The starting design is a 93-residue helical minibinder that lies against the strands of a head-tail adaptor protein. All structures and binding effects described here are computed estimates and await experimental confirmation.

Target sequence: MKAGLLREILEFREEVKSQDRNGFVSNRYETVLTCKASRRKMSAVADKSGVNAMEQFIGSIIVFQVRNYPAIKENQRVVYRGVEYAIKMIDPQRDNTLVITLEKLNT

Starting design: SEEEIIEDIEIDLEILEKILESDKYQKESAEDDVDEISEIAGNNPSKETLELMKTAKKILLKLKKKWPDKVSKYLLAALENHIRFIKKQLAQQ

On binder helix 1, Ile11, Glu14 and Ile15 cover target Ile9, while Glu7, Asp12 and Lys18 form salt bridges with target Arg7, Lys36 and Glu11, respectively. Gln26, in the following loop, and Ser29, on helix 2, hydrogen-bond to the backbone of target Thr34. Further along helix 2, Asp32 meets target Arg67 and Tyr69, and Glu36 pairs with target Lys36 and Arg67. Below, residues belong to the binder unless assigned to the target.

## Step 1

With Asp12→Glu, Ile15→Lys and Glu28→Arg, interaction with the target is predicted to be strongly disfavoured. No reliable complex emerges. Ile15 normally rests on target Ile9, Thr34, Cys35 and Lys36, where a charge is probably costly, although the mutations cannot be judged separately.

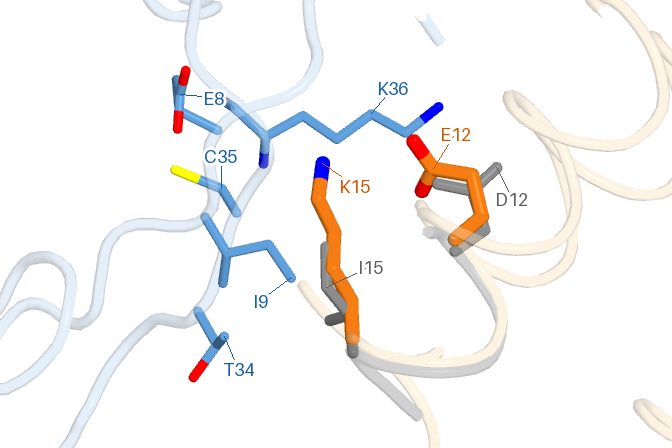
Ile15→Lys and Asp12→Glu overlaid on the earlier pose, with old side chains gray, new ones orange, and target residues including Ile9 and Lys36 blue. Throughout, dashed lines are the polar contacts of just the one model drawn; the text goes by what most predictions agree on, which may be fewer bonds.

## Step 2

Following Asp8→Ser, the target is expected to be bound better than by the starting design. This helix 1 position keeps its backbone hydrogen bond to target Lys36 and adds one through its side chain, suggesting that a small hydroxyl suits the site. The variant becomes the current lead.

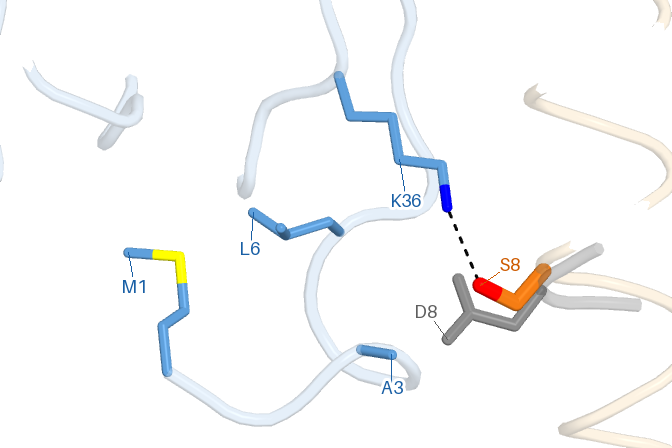
Asp8→Ser beside target Ala3, Leu6 and Lys36.

## Step 3

Ile15→Glu is predicted to make a far looser binder than the current lead. The variant cannot be placed with confidence. A carboxylate would probably have to shed water to fit against target Ile9 and Cys35, with little compensation.

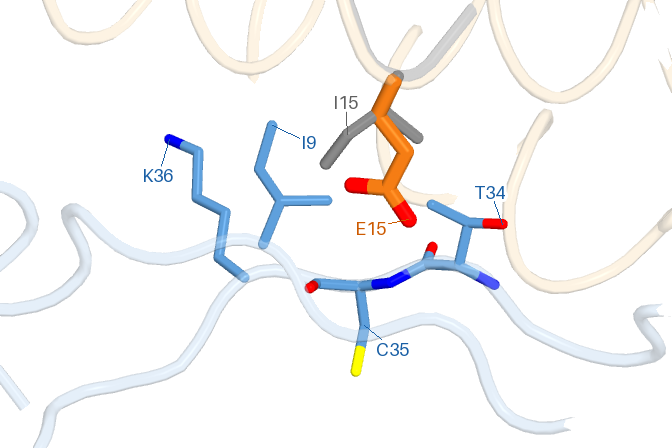
Ile15→Glu overlaid on the earlier pose, near target Ile9, Thr34, Cys35 and Lys36.

## Step 4

In the Lys18→Val variant, the modelled hold on the target is much weaker, and the binding mode is uncertain. Lysine lays its chain on target Ile9 and its charge beside target Glu11. Valine presumably lacks the reach, and cannot form the salt bridge.

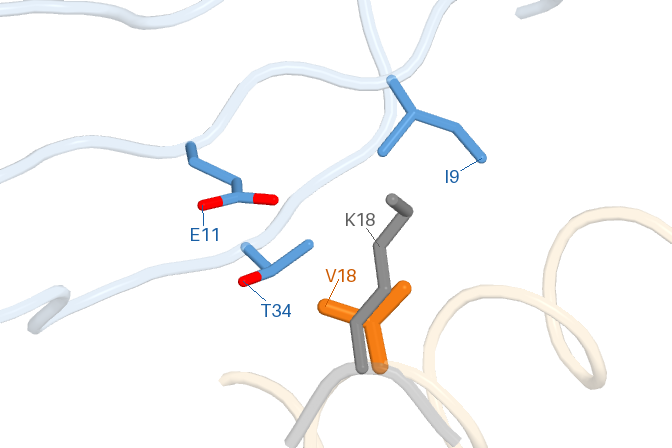
Lys18→Val with target Ile9, Glu11 and Thr34.

## Step 5

Should Gln26→Val be made, recognition is expected to deteriorate sharply. Glutamine lies along target Thr31 to Leu33 and hydrogen-bonds to target Thr34, whereas the variant finds no dependable placement. A branched, nonpolar residue may suit this loop and the facing backbone poorly.

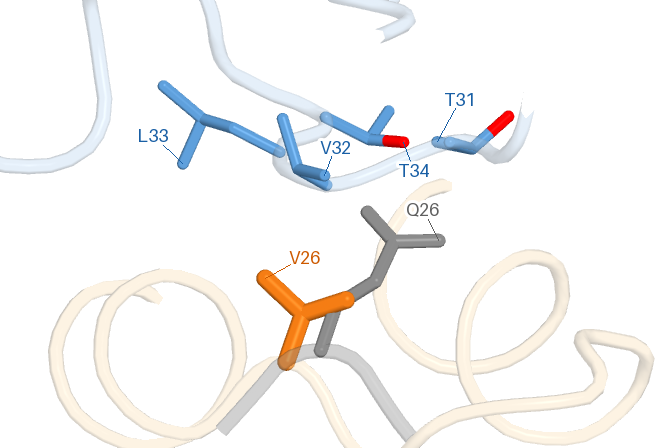
Gln26→Val along target Thr31 to Thr34.

## Step 6

Under Lys24→Asn, Gln26→Asp and Ser29→Ile, the computed interaction is heavily disfavoured. Lys24 only grazes the target, but Gln26 and Ser29 hydrogen-bond to target Thr34. Disturbing that region is a plausible cause, though there is no trustworthy complex to confirm it.

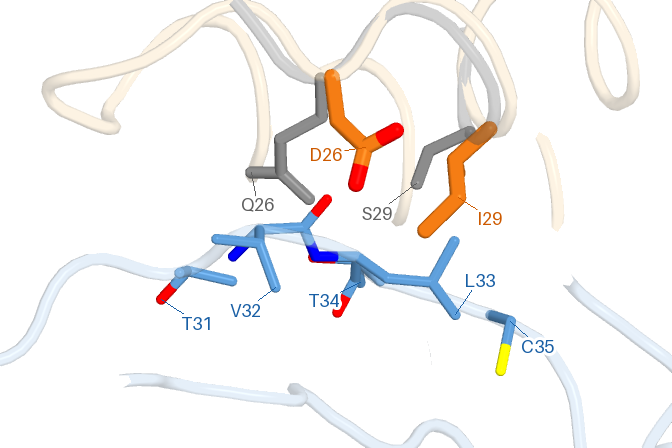
Gln26→Asp and Ser29→Ile overlaid on the earlier pose, along target Thr31 to Cys35.

## Step 7

Following Ser29→His, the target is predicted to be bound far worse than by the current lead, with no well-defined arrangement. The serine hydroxyl reaches the backbone of target Thr34, and an imidazole ring is probably too large to take its place.

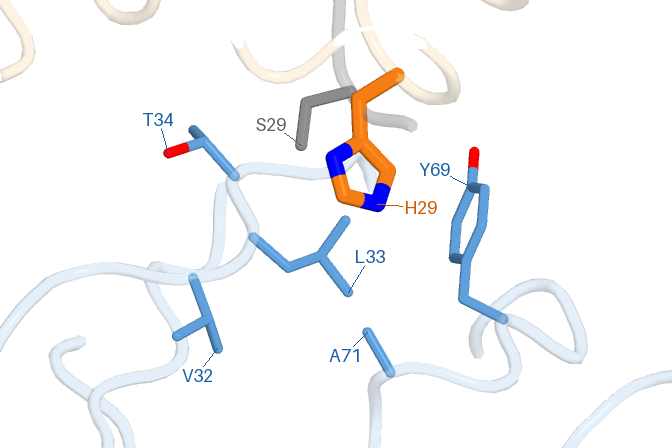
Ser29→His near target Leu33, Thr34 and Tyr69.

## Step 8

Ser8→Ile gives a much looser binder in the prediction. Isoleucine touches target Gly4 but gives up the hydrogen bonds to target Lys36. The salt bridges from Lys18 to target Glu11 and Asp32 to target Arg67 also vanish, suggesting that the added bulk shifts the whole binder.

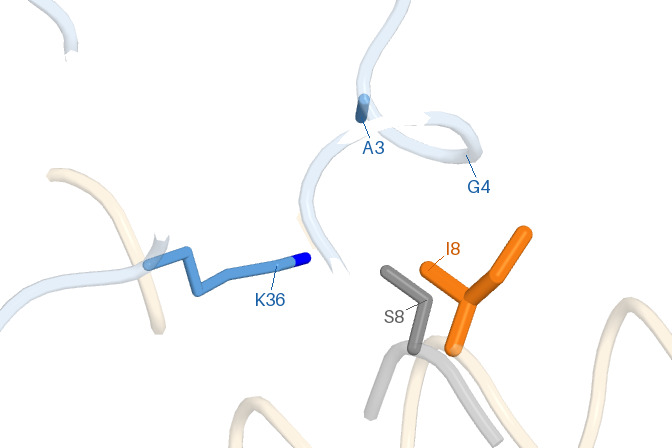
Ser8→Ile beside target Ala3, Gly4 and Lys36.

## Step 9

In the Glu36→Asp variant, the computed hold on the target is stronger. Aspartate preserves the salt bridges with target Lys36 and Arg67 and gains contact with target Ala3. The shorter acid may seat helix 2 more snugly, outweighing the loss of Ser8's hydrogen bonds to target Lys36. The mutation is carried forward.

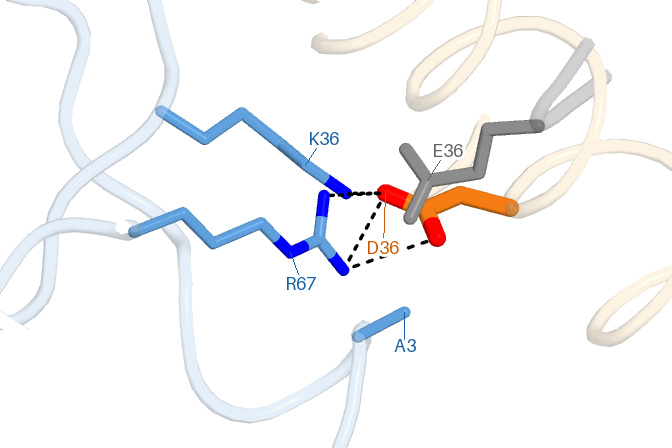
Glu36→Asp with target Ala3, Lys36 and Arg67.

## Step 10

With Ser29→Ile, modelled recognition deteriorates greatly. Isoleucine leans on target Tyr69 but has no hydroxyl for the backbone of target Thr34, and Gln26 loses its bond to that backbone too. Nonpolar contact appears to be a poor substitute here.

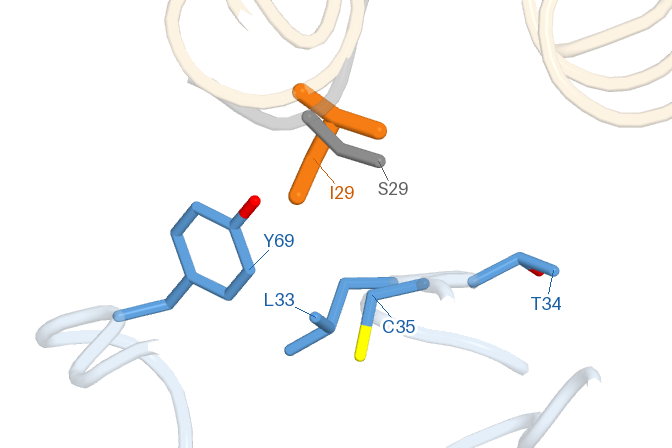
Ser29→Ile near target Thr34 and Tyr69.

## Step 11

Under Gln26→Asp, Arg84→Lys and Gln93→Asn, interaction is predicted to be strongly disfavoured. Asp26 only skims the strand, losing glutamine's packing against target Leu33 and hydrogen bond to target Thr34. Positions 84, on helix 4, and 93, at the C terminus, have no persistent target contact before or after, but indirect effects cannot be excluded.

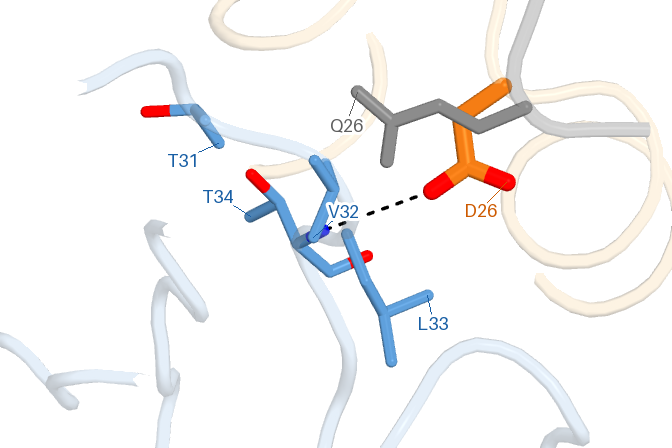
Gln26→Asp facing target Thr31 to Thr34.

## Step 12

Following Ile15→Val, Lys18→Arg and Ser38→Leu, the target is expected to be bound better than by the current lead. Val15 stays against target Ile9 and Thr34 while releasing target Cys35 and Lys36. Arg18 retains the salt bridge with target Glu11 and adds contact with target Ile9, perhaps complementing the smaller valine. Position 38, on helix 2, remains outside the interface. No mutation can be credited alone, and all three are kept.

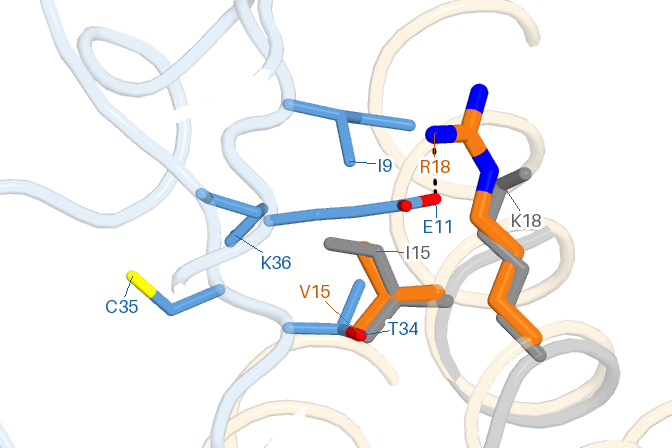
Ile15→Val and Lys18→Arg over target Ile9, Glu11 and Thr34.

## Step 13

Asp23→Tyr, Gln26→Tyr and Ile40→Leu are predicted to make a far looser binder, whose position is unresolved. The mutations remove a loop charge close to the like charge of target Glu30, but also replace the residues contacting target Thr34 and Ala3. Aromatic bulk in the loop may cost more than the relieved repulsion gains.

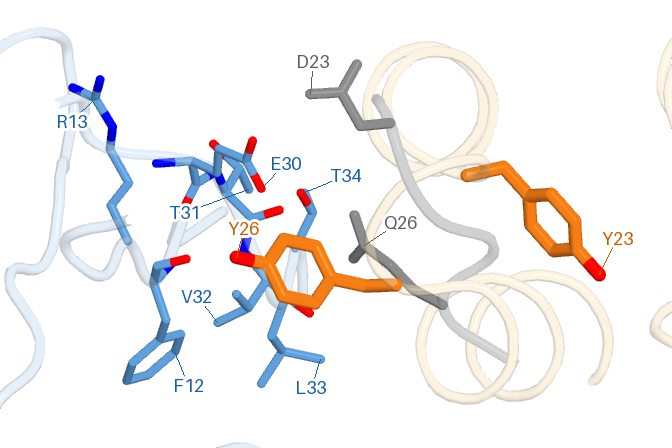
Gln26→Tyr and Asp23→Tyr overlaid on the earlier pose, near target Glu30 to Thr34.

## Step 14

In the Asp12→Trp variant, the modelled hold is far weaker, and no convincing complex forms. Aspartate sits against target Lys36 and pairs with its charge. The indole removes that pairing and may crowd the lysine.

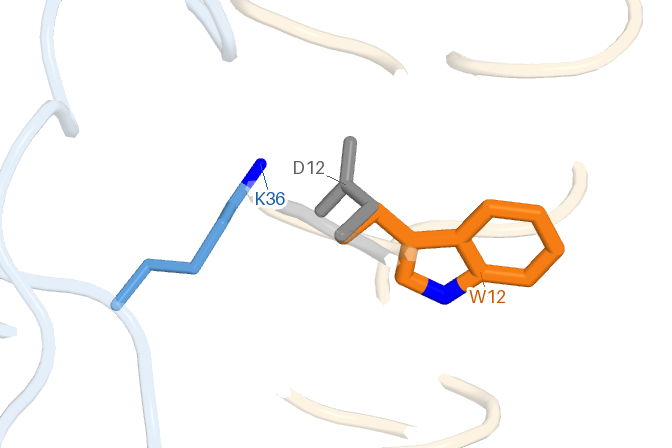
Asp12→Trp beside target Lys36.

## Step 15

Should Arg18→Asp, Gln26→Asp and Ser29→Ile be made, recognition is expected to deteriorate severely. The binder has no reliable placement. Charge reversal opposite target Glu11 and disruption of the hydrogen bonds to target Thr34 could each contribute.

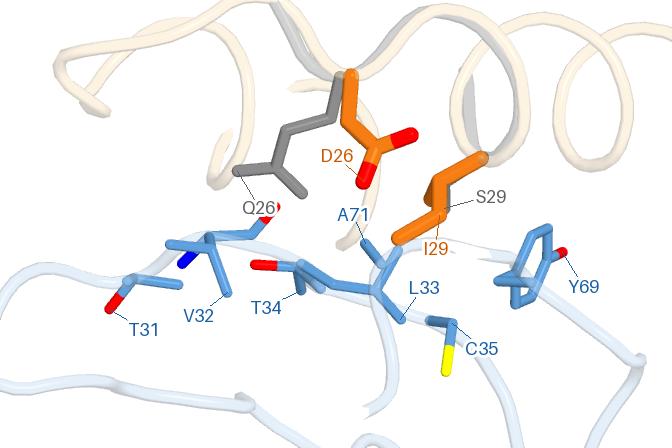
Ser29→Ile and Gln26→Asp overlaid on the earlier pose, near target Leu33, Thr34 and Tyr69.

## Step 16

Under Asp12→Tyr, the computed interaction is heavily disfavoured and its geometry uncertain. Tyrosine offers a hydroxyl yet fares poorly, as tryptophan does, suggesting that target Lys36 needs a compact, negatively charged partner here.

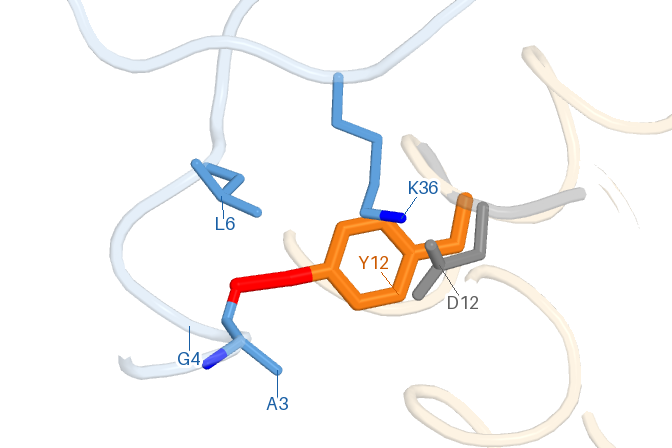
Asp12→Tyr among target Ala3, Gly4, Leu6 and Lys36.

## Step 17

Following the reversion Asp36→Glu, the target is predicted to be bound far worse than by the current lead. Contacts with target Ala3, Lys36 and Arg67 persist, while Ser8 loses a hydrogen bond that it now makes to target Arg7. Side-chain length seems to matter, but the contacts hardly explain so large an effect.

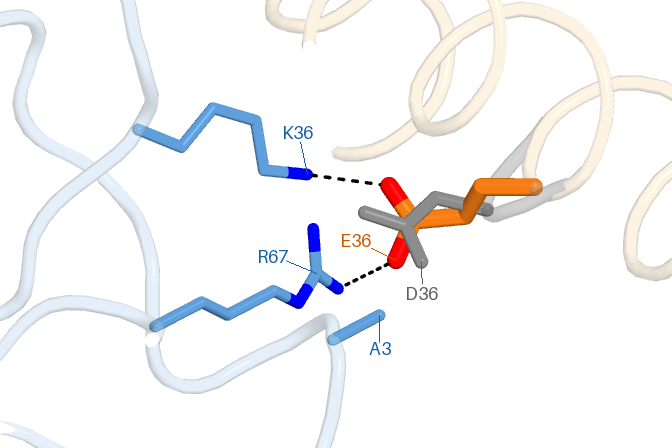
Asp36→Glu with target Ala3, Lys36 and Arg67.

## Step 18

Gln26→Asp alone is expected to leave the binder neither appreciably tighter nor looser. Asp26 still touches target Leu33, although positions 26 and 29 lose their hydrogen bonds to target Thr34. New contacts from Arg18, Ser22 and Asp23 to target Glu11, Thr31 and Glu30, respectively, may compensate. The earlier losses in combinations containing Asp26 therefore cannot simply be assigned to it. The current lead keeps Gln26.

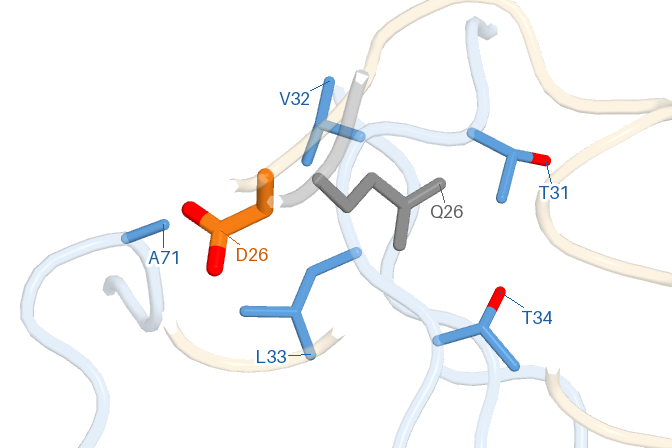
Gln26→Asp near target Thr31 to Thr34 and Ala71.

## Step 19

In the Ile19→Lys variant, the predicted hold is much weaker. Isoleucine, on helix 1, only brushes target Thr34, whereas lysine hydrogen-bonds to its backbone, and Val15 gains contact with target Cys35. These gains do not explain the outcome; isoleucine may instead support the binder's own fold.

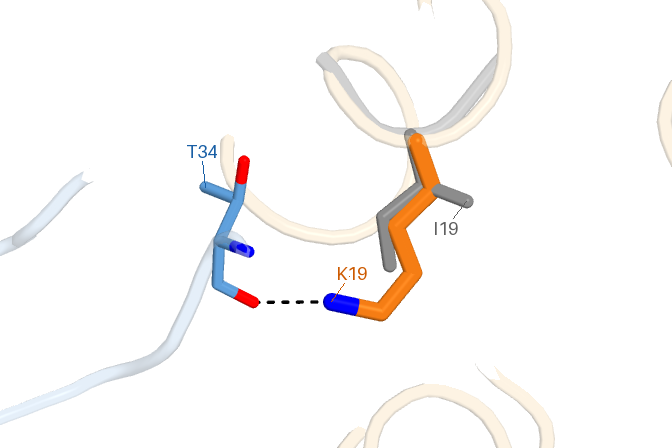
Ile19→Lys beside target Thr34.

## Final design and target preferences

The best design comes from step 12 and is predicted to bind far better than the start, with a confidently modelled interface. It carries Asp8→Ser, Ile15→Val, Lys18→Arg, Glu36→Asp and Ser38→Leu.

Final sequence: SEEEIIESIEIDLEVLERILESDKYQKESAEDDVDDILEIAGNNPSKETLELMKTAKKILLKLKKKWPDKVSKYLLAALENHIRFIKKQLAQQ

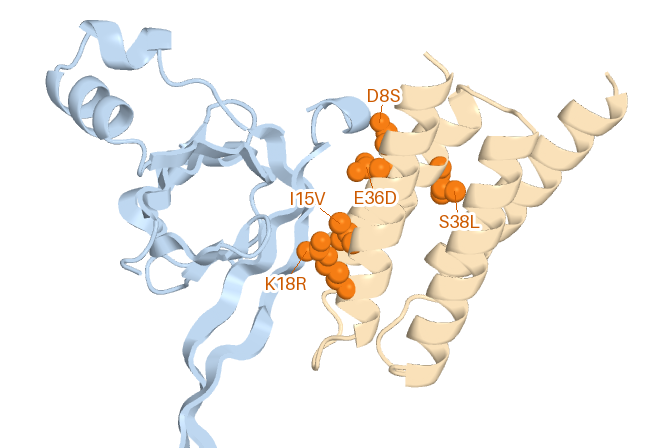
The final complex, with the target pale blue, the binder pale orange, and side chains that differ from the start as orange spheres.

The predictions favour a nonpolar centre with complementary charges around it. Ile11 and an aliphatic residue at position 15 cover target Ile9, and a long, basic residue at 18 reaches target Glu11. Acids at 7, 12 and 36 meet target Arg7, Lys36 and Arg67, with aspartate preferred to glutamate at 36. Serine is the favoured residue tried at 8 and 29. Gln26 and Ser29 engage the backbone of target Thr34, although aspartate is tolerated at 26 in the final design, and Asp32 contacts target Arg67 and Tyr69.

The predictions argue against charge at 15, lysine at 19, aromatic rings at 12, valine at 18 or 26, and bulk at 8 or 29.